A phenylalanine near the end of a helix sat in the middle of this site, with a basic stretch on one side and a largely hydrophobic helical surface on the other. It belonged to an XRE-family HTH domain transcriptional regulator from Eubacteriales, and the binder was an antibody Fv.

Target sequence, possibly one domain of the protein: MTTGKKIKLIRTFRGLTQKELGDKSGIHEVAIRKYELGKNLPKPDQLRKIADALNVNVNALAEFDIQADGDVLPLLFAIDEVFSVELKDIDGEPGIFFKDKSLIQFLKDWQAMKELLAMGSQTMDNYNIWKTIRPSVTKVTHED

Starting Fv: VH: QVQLLESGAVLARPGTSVKISCKASGFDFRELDSHWVKQRPGQGLEWIGGNYFETGRTMYDPKFQGRVTITADTSTSTVFMELSSLRSEDTAVYYCARGVSAYFKYWGQGTLVTVSS VL: DIQMTQSPSSLSASVGDRVTITCKASQDILGFLSWYQQKPEKAPKSLIYYPSFLIDGVPSRFSGSGSGTDYTLTISSLQPEDFATYYCLQALRYLPTFGGGTKVEIK

Structure prediction before any mutation:
Amino acid sequence: MTTGKKIKLIRTFRGLTQKELGDKSGIHEVAIRKYELGKNLPKPDQLRKIADALNVNVNALAEFDIQADGDVLPLLFAIDEVFSVELKDIDGEPGIFFKDKSLIQFLKDWQAMKELLAMGSQTMDNYNIWKTIRPSVTKVTHED
Amino acid sequence: QVQLLESGAVLARPGTSVKISCKASGFDFRELDSHWVKQRPGQGLEWIGGNYFETGRTMYDPKFQGRVTITADTSTSTVFMELSSLRSEDTAVYYCARGVSAYFKYWGQGTLVTVSS
Amino acid sequence: DIQMTQSPSSLSASVGDRVTITCKASQDILGFLSWYQQKPEKAPKSLIYYPSFLIDGVPSRFSGSGSGTDYTLTISSLQPEDFATYYCLQALRYLPTFGGGTKVEIK
Repeated sequence: MTTGKKIKLIRTFRGLTQKELGDKSGIHEVAIRKYELGKNLPKPDQLRKIADALNVNVNALAEFDIQADGDVLPLLFAIDEVFSVELKDIDGEPGIFFKDKSLIQFLKDWQAMKELLAMGSQTMDNYNIWKTIRPSVTKVTHED
Repeated sequence: QVQLLESGAVLARPGTSVKISCKASGFDFRELDSHWVKQRPGQGLEWIGGNYFETGRTMYDPKFQGRVTITADTSTSTVFMELSSLRSEDTAVYYCARGVSAYFKYWGQGTLVTVSS
Repeated sequence: DIQMTQSPSSLSASVGDRVTITCKASQDILGFLSWYQQKPEKAPKSLIYYPSFLIDGVPSRFSGSGSGTDYTLTISSLQPEDFATYYCLQALRYLPTFGGGTKVEIK
């Protein structure tokens, strides 16, 4: 999903008009509409104001351009430095495993969401709302 | 400024049909899904069905499947619920509600349908 | 389908009391739960959603909490205007379902 589509989805989920989001974020209603349509991309400080007004983590509204493994592998290495990734083979297929209890619970919840989607019983709106709101709003302090 | 205005009370005979309207204003009509909720006198809330505009799907609680038709007209900003083969247990207030993910932020005033024998 | 068991069905309390209402889902609903207040002969009013976000304008004495299958609505200090019936609604997927309701009566 684009940043604009995420903003629109969370705004409407919280029951805010574009004007109300504008008032809460200190951004003109017209600019909110243009961001939602993808006509303009909000700059980092504007995106933070919108995230604060929507009460979501600003990174949850960001777009990630993933074209190759070079866009992914450095992130996996960075994750391993904080959360300790384990690598295991299951039936000849290598897997990535986490020991952190909060990540384990997140992965179980994520599996449940994906299974409901595969069965056709989950809405894409719920899935995208969950992905956008589930990340912690407050920054976690890490040692290193 | 968001308003949901339902059509007026209906007195109906058993075996007939009723069609209730809910006119929306103050938001982009298709931004919020549309839902209908039944409440019999002195009873709780029951979800009847709704339009999920993102997927274009119309869903119904199995209890109402086959007797209820929920439709929307974007050009008039109006949603409709038609209930057929009316019975005495259909005497209730019918609410329209709007929101994303079946979170009902906005509610109509309710339409009383009375089915007299 | 996901069944919601709301308890108690009714309660009587005094102004200033702490009131707790619970909803239990038949399966994990991943926090997709909302709370509504309904006064006699009025439409329901949204209070709380997902399960702890307070709607703007709702007094801060209202709070929601819970996860998995177990959810609570708390009124920290009951006021005369809180005399109403309260409903939970699960919305994990296409077929949302209401709890049976809790009527709060003030002594």

All structures were computed, and each outcome came from how a structure prediction model rated the variant's interface, with nothing measured. Numbering runs sequentially along each chain. Antibody residues carry HC (heavy chain) or LC (light chain), while bare ones, like that phenylalanine, F13, are the target's. Each round modified the incumbent, the best design so far.

Round 1 combined LC L30→N in CDR-L1 with LC F53→D in CDR-L2. The leucine had rested on D109 and M113, the phenylalanine on I133. Predicted affinity stayed about level, and the starting design remained the incumbent. LC N30 kept M113, while LC D53 formed a salt bridge with R14, which lost its hydrogen bond to LC Y49. The new charge pair may have offset the lost contacts.

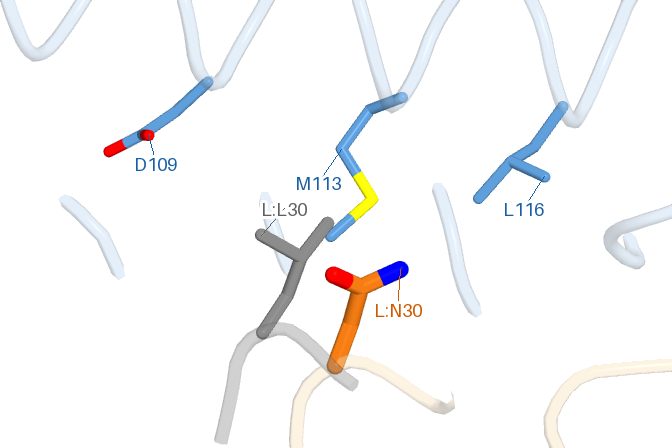
LC L30→N near D109, M113 and L116, with the old side chain gray, the new one orange and target residues blue. The close-ups each come from a single predicted structure, whose polar contacts are dashed; the discussion ignores those that don't recur across predictions.

Round 2 tried HC R57→F in CDR-H2, where arginine had hydrogen-bonded to the G120 backbone. The modelled interface deteriorated sharply. No reliable pose emerged, so the cause was uncertain, though a rigid, greasy ring may have suited this polar edge poorly.

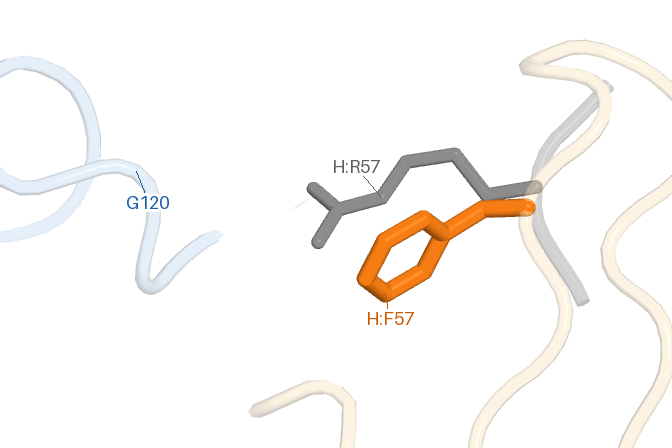
HC R57→F beside G120.

In round 3, LC F53→R replaced the ring lying against I133. The variant was far inferior by the score and could not be placed with confidence. Since aspartate here had reached R14, arginine plausibly brought two positive charges together.

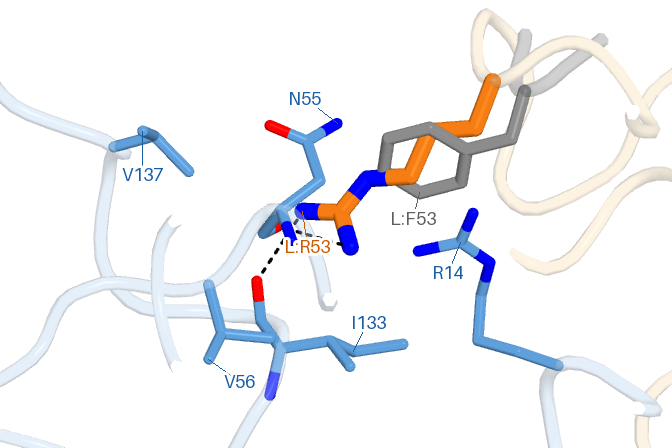
LC F53→R with R14, N55, V56, I133 and V137.

Round 4 made HC V100→F in CDR-H3, LC F53→Y, and LC R93→K in CDR-L3. The old residues had touched T12 and F13, I133, and S121 and Q122, respectively. Predicted affinity decreased. HC F100 additionally reached L9, D125 and I129, LC Y53 turned to R14 and N55, and LC K93 kept only S121. The salt bridge from HC E31 to R11 disappeared, so the extra bulk may have displaced useful neighbors.

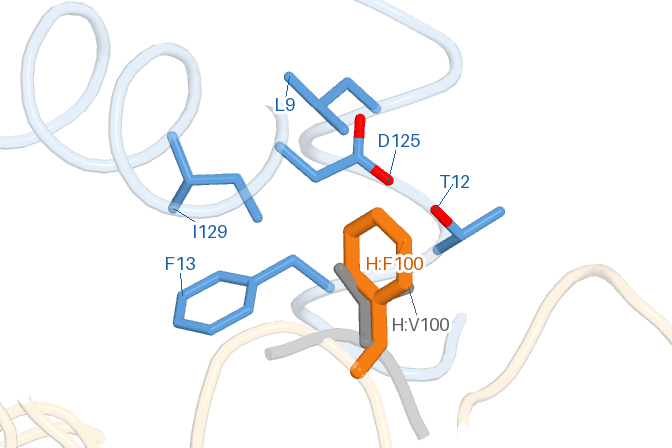
HC V100→F among L9, T12, F13, D125 and I129.

Round 5 tested HC V100→F alone, again replacing the valine against T12 and F13. Predicted affinity fell steeply, with no dependable pose. The ring was probably too large for this central spot, although the contacts did not explain why round 4 had suffered less.

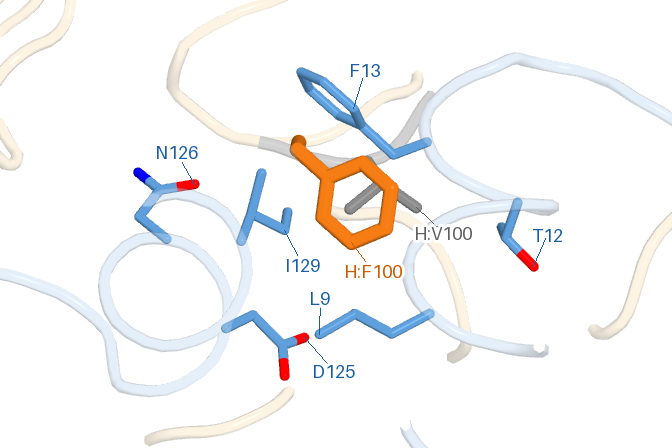
HC V100→F with L9, T12, F13, D125, N126 and I129.

LC R93→S, in round 6, shortened a side chain that had lain along S121 and Q122. The score barely moved, and the incumbent stayed. Serine only grazed that loop and N126, suggesting that arginine's length and charge had contributed little.

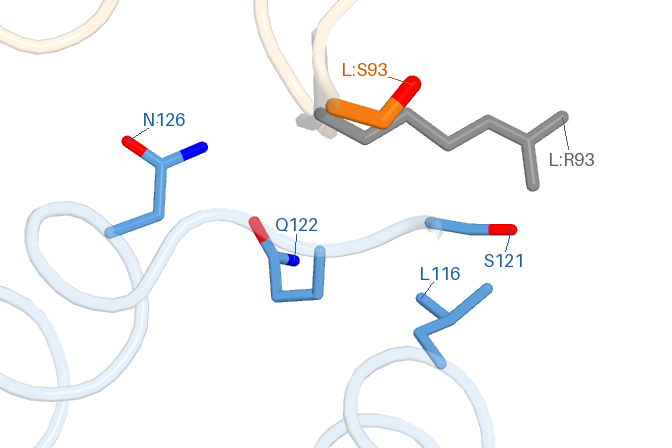
LC R93→S near L116, S121, Q122 and N126.

Round 7 paired LC Y50→L with LC Y94→W. The first tyrosine had contacted F13 and I133, the second S121, Q122 and T123. The modelled interface deteriorated badly, leaving no trustworthy pose. Losing a flat ring beside F13 or crowding the loop could each have been responsible.

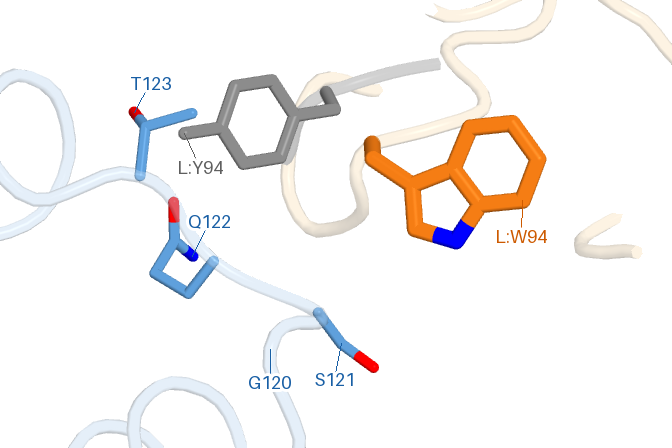
LC Y94→W beside G120, S121, Q122 and T123.

Round 8 joined HC V100→F, at the T12 and F13 contact, to LC L92→G and LC R93→D. LC L92 had touched L116 and made backbone hydrogen bonds to Q122 and N126, and LC R93 had lain on S121 and Q122. A large decrease in predicted affinity followed, again without a credible pose. HC V100→F had done as much alone, so the LC replacements could not be judged.

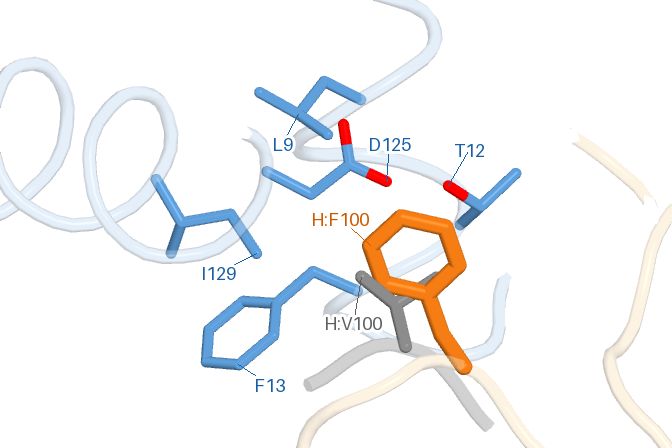
HC V100→F surrounded by L9, T12, F13, D125 and I129.

Round 9 brought HC E31→S and HC D33→T in CDR-H1, plus LC Y94→A. The glutamate had paired with R11 and touched T12, the aspartate had sat near the like-charged D125, and the tyrosine had covered S121 through T123. By the score, this was much inferior, and its placement was uncertain. Any relief of repulsion was presumably outweighed by losing the salt bridge, the ring, or both.

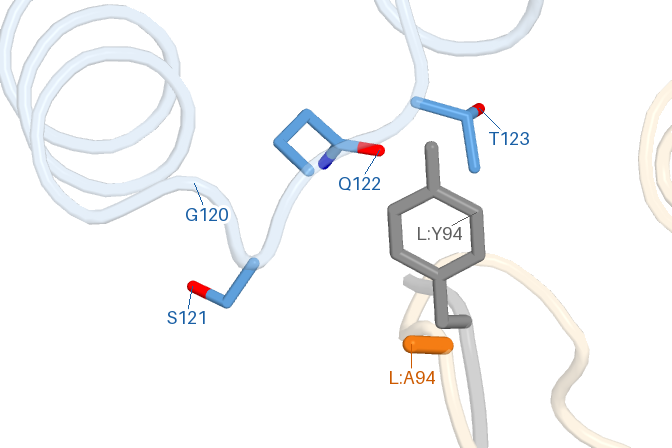
LC Y94→A laid onto the incumbent's pose, with G120, S121, Q122 and T123.

Round 10 combined HC L32→F, where leucine had only brushed T12, with HC R57→K, at the hydrogen bond to G120. The modelled interface improved, making this the incumbent. HC F32 settled against T12 and G15, HC Y106 also packed against G15, and HC K105 gained a hydrogen bond to the R14 backbone. HC K57 made no lasting contact. Filling space beside a glycine seemed the likelier benefit, though neither replacement was isolated. The G120 bond appeared dispensable, so its loss hardly explained round 2.

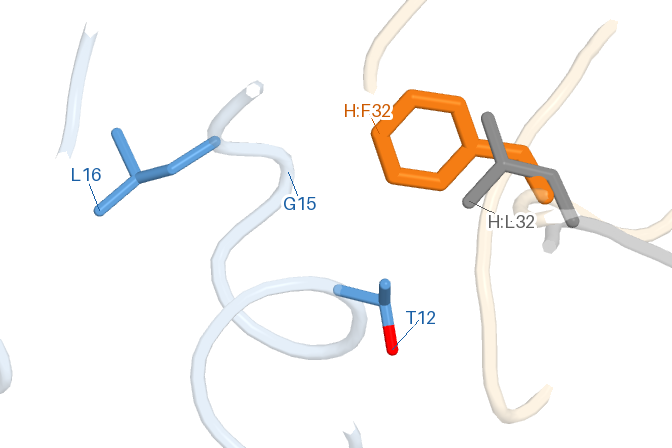
HC L32→F near T12, G15 and L16.

Round 11 tried LC L30→I, LC G31→F and LC Y50→F. The leucine had touched D109 and M113, and the glycine had grazed P135. In this incumbent, the tyrosine had contacted F13, I129, I133 and P135 and hydrogen-bonded to the I133 backbone. Predicted affinity decreased. LC I30 added W130, LC F31 reached R134 and V137, and LC F50 lay against F13, W130, I133 and V137. However, the tyrosine's hydrogen bond was gone, as was the one from the LC A91 backbone to N126. The added packing apparently did not repay those losses.

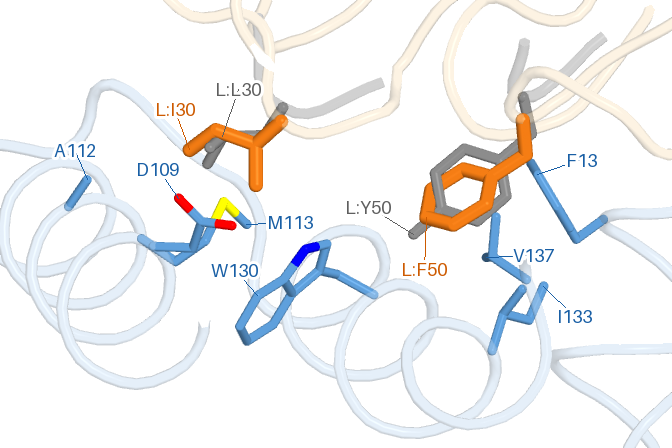
LC Y50→F and LC L30→I with F13, D109, A112, M113, W130, I133 and V137.

Round 12 introduced HC S101→W, LC L30→F and LC Y50→H. The serine had touched F13 and hydrogen-bonded to N126, the leucine had met D109 and M113, and the tyrosine had spanned F13 and the I133 patch. The modelled interface deteriorated severely. The pose shifted, with HC W101 merely leaning on N126, LC H50 scarcely reaching R14, and LC F30 adding A112. Two positions had let go of F13, which probably undermined the center.

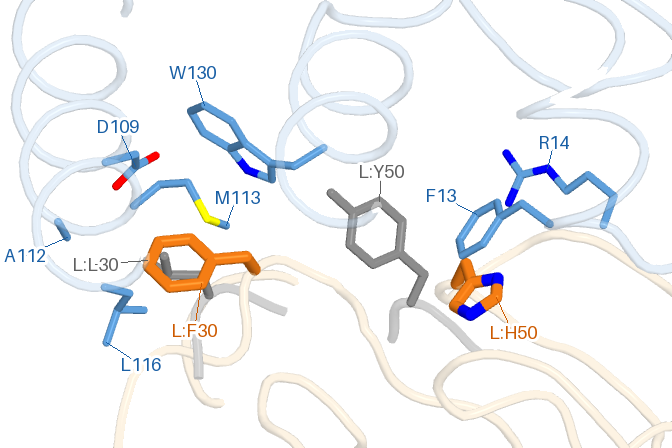
LC L30→F and LC Y50→H with F13, R14, D109, A112, M113, L116 and W130.

Round 13 changed only that serine between F13 and N126, with HC S101→D. Predicted affinity dropped heavily, and no convincing pose remained. Aspartate would have partly buried a charge while giving up a hydrogen-bond donor. Together with round 12, this suggested a need for something small and neutral.

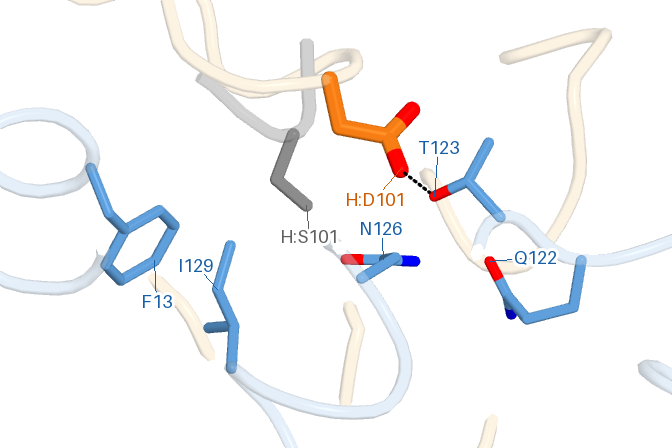
HC S101→D among F13, Q122, T123, N126 and I129.

In round 14, HC Y103→N replaced a CDR-H3 ring that had rested on F13 and R14. The variant was superior by the score and became the incumbent. Asparagine hydrogen-bonded to the F13 backbone, while LC L30 moved from D109 toward L116 and LC D28 no longer sat near the like-charged D109. Helix ends expose backbone carbonyls, and a compact amide probably served this one better than a bulky ring.

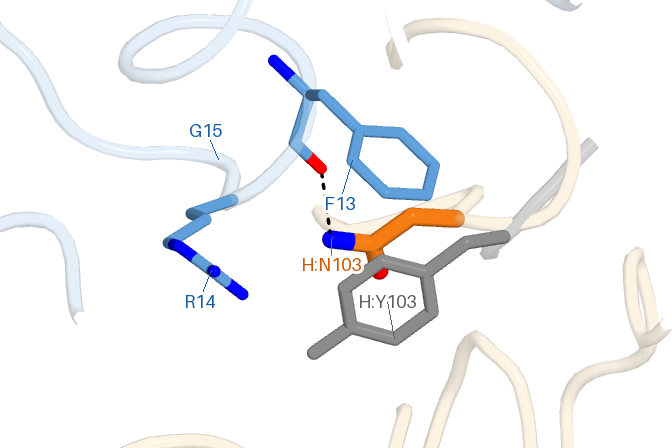
HC Y103→N beside F13, R14 and G15.

Round 15 paired the framework replacement LC Y49→I with LC Y50→W. Both tyrosines had touched F13, with the first also packing against and hydrogen-bonding to R14, and the second contacting I133. The result was inferior by the score. LC I49 kept only F13, LC W50 traded F13 for W130, and HC K105 lost its hydrogen bond to the G15 backbone. A looser hold on this turn was the likely cost.

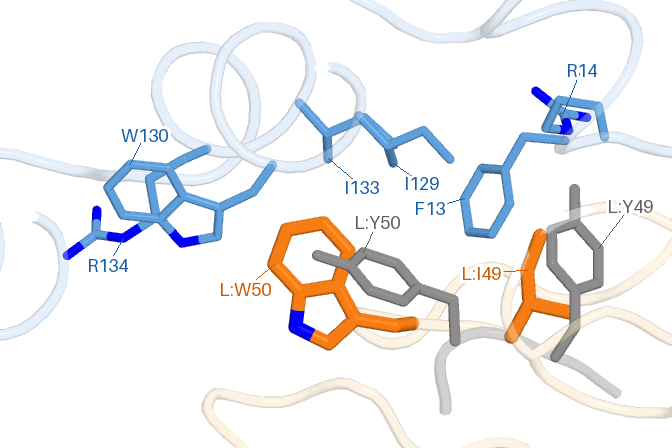
LC Y50→W and LC Y49→I with F13, R14, I129, W130, I133 and R134.

Round 16 combined HC E31→D, LC L30→F and LC R93→S. The glutamate had engaged R11 and T12, the leucine M113 and L116, and the arginine S121, including a hydrogen bond to its backbone. Predicted affinity increased, and the variant took over as incumbent. HC D31 kept its contacts and added a salt bridge to K8, LC F30 covered A112, M113 and L116, and LC S93 barely met the target. Because the serine had made little difference in round 6, better charge pairing or broader hydrophobic cover probably drove the gain.

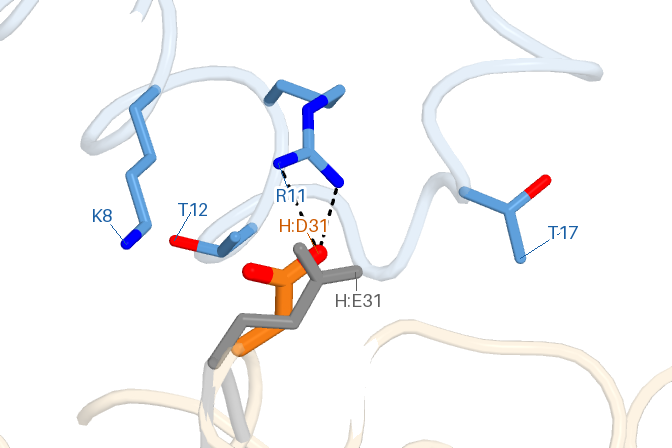
HC E31→D with K8, R11, T12 and T17.

That design was the best overall, far superior to the start by the score and with a confidently predicted interface. It carried HC E31→D, HC L32→F, HC R57→K, HC Y103→N, LC L30→F and LC R93→S.

Final Fv: VH: QVQLLESGAVLARPGTSVKISCKASGFDFRDFDSHWVKQRPGQGLEWIGGNYFETGKTMYDPKFQGRVTITADTSTSTVFMELSSLRSEDTAVYYCARGVSANFKYWGQGTLVTVSS VL: DIQMTQSPSSLSASVGDRVTITCKASQDIFGFLSWYQQKPEKAPKSLIYYPSFLIDGVPSRFSGSGSGTDYTLTISSLQPEDFATYYCLQALSYLPTFGGGTKVEIK

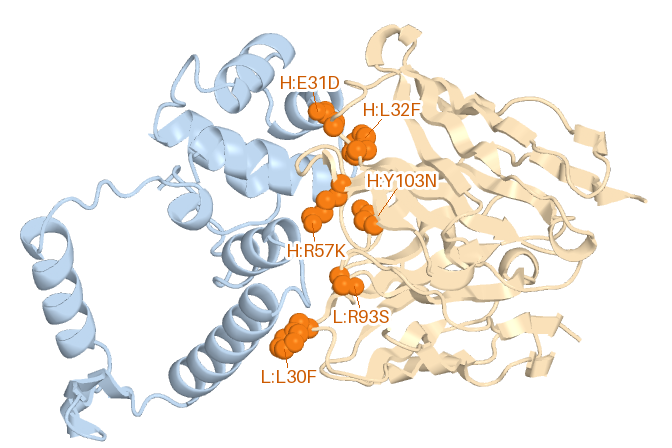
The final complex, with the target pale blue, the binder pale orange and side chains differing from the start as orange spheres.

For this target, the predictions favored enclosing F13 with compact residues at HC V100 and HC S101 and tyrosines at LC Y49 and LC Y50, although those tyrosines were only ever replaced in combinations. They favored hydrogen-bond donors for the backbone from F13 to G15, supplied by HC N103, HC K105 and HC Y106, and preserved bonds to N126 from HC S101 and the LC A91 and LC L92 backbone. Around that center, the best model placed acids against basic residues, with HC D31 at K8 and R11, HC E54 at K8, and LC D56 at K24. Rings covered T12 and G15 (HC F32), A112 through L116 (LC F30), and T123 (LC Y94), while LC position 93 needed little side chain. The clearest things to avoid were phenylalanine at HC 57 or HC 100, a negative charge at HC 101, and arginine at LC 53, near R14. Extra packing at the rim also tended to score poorly when it came with lost central contacts.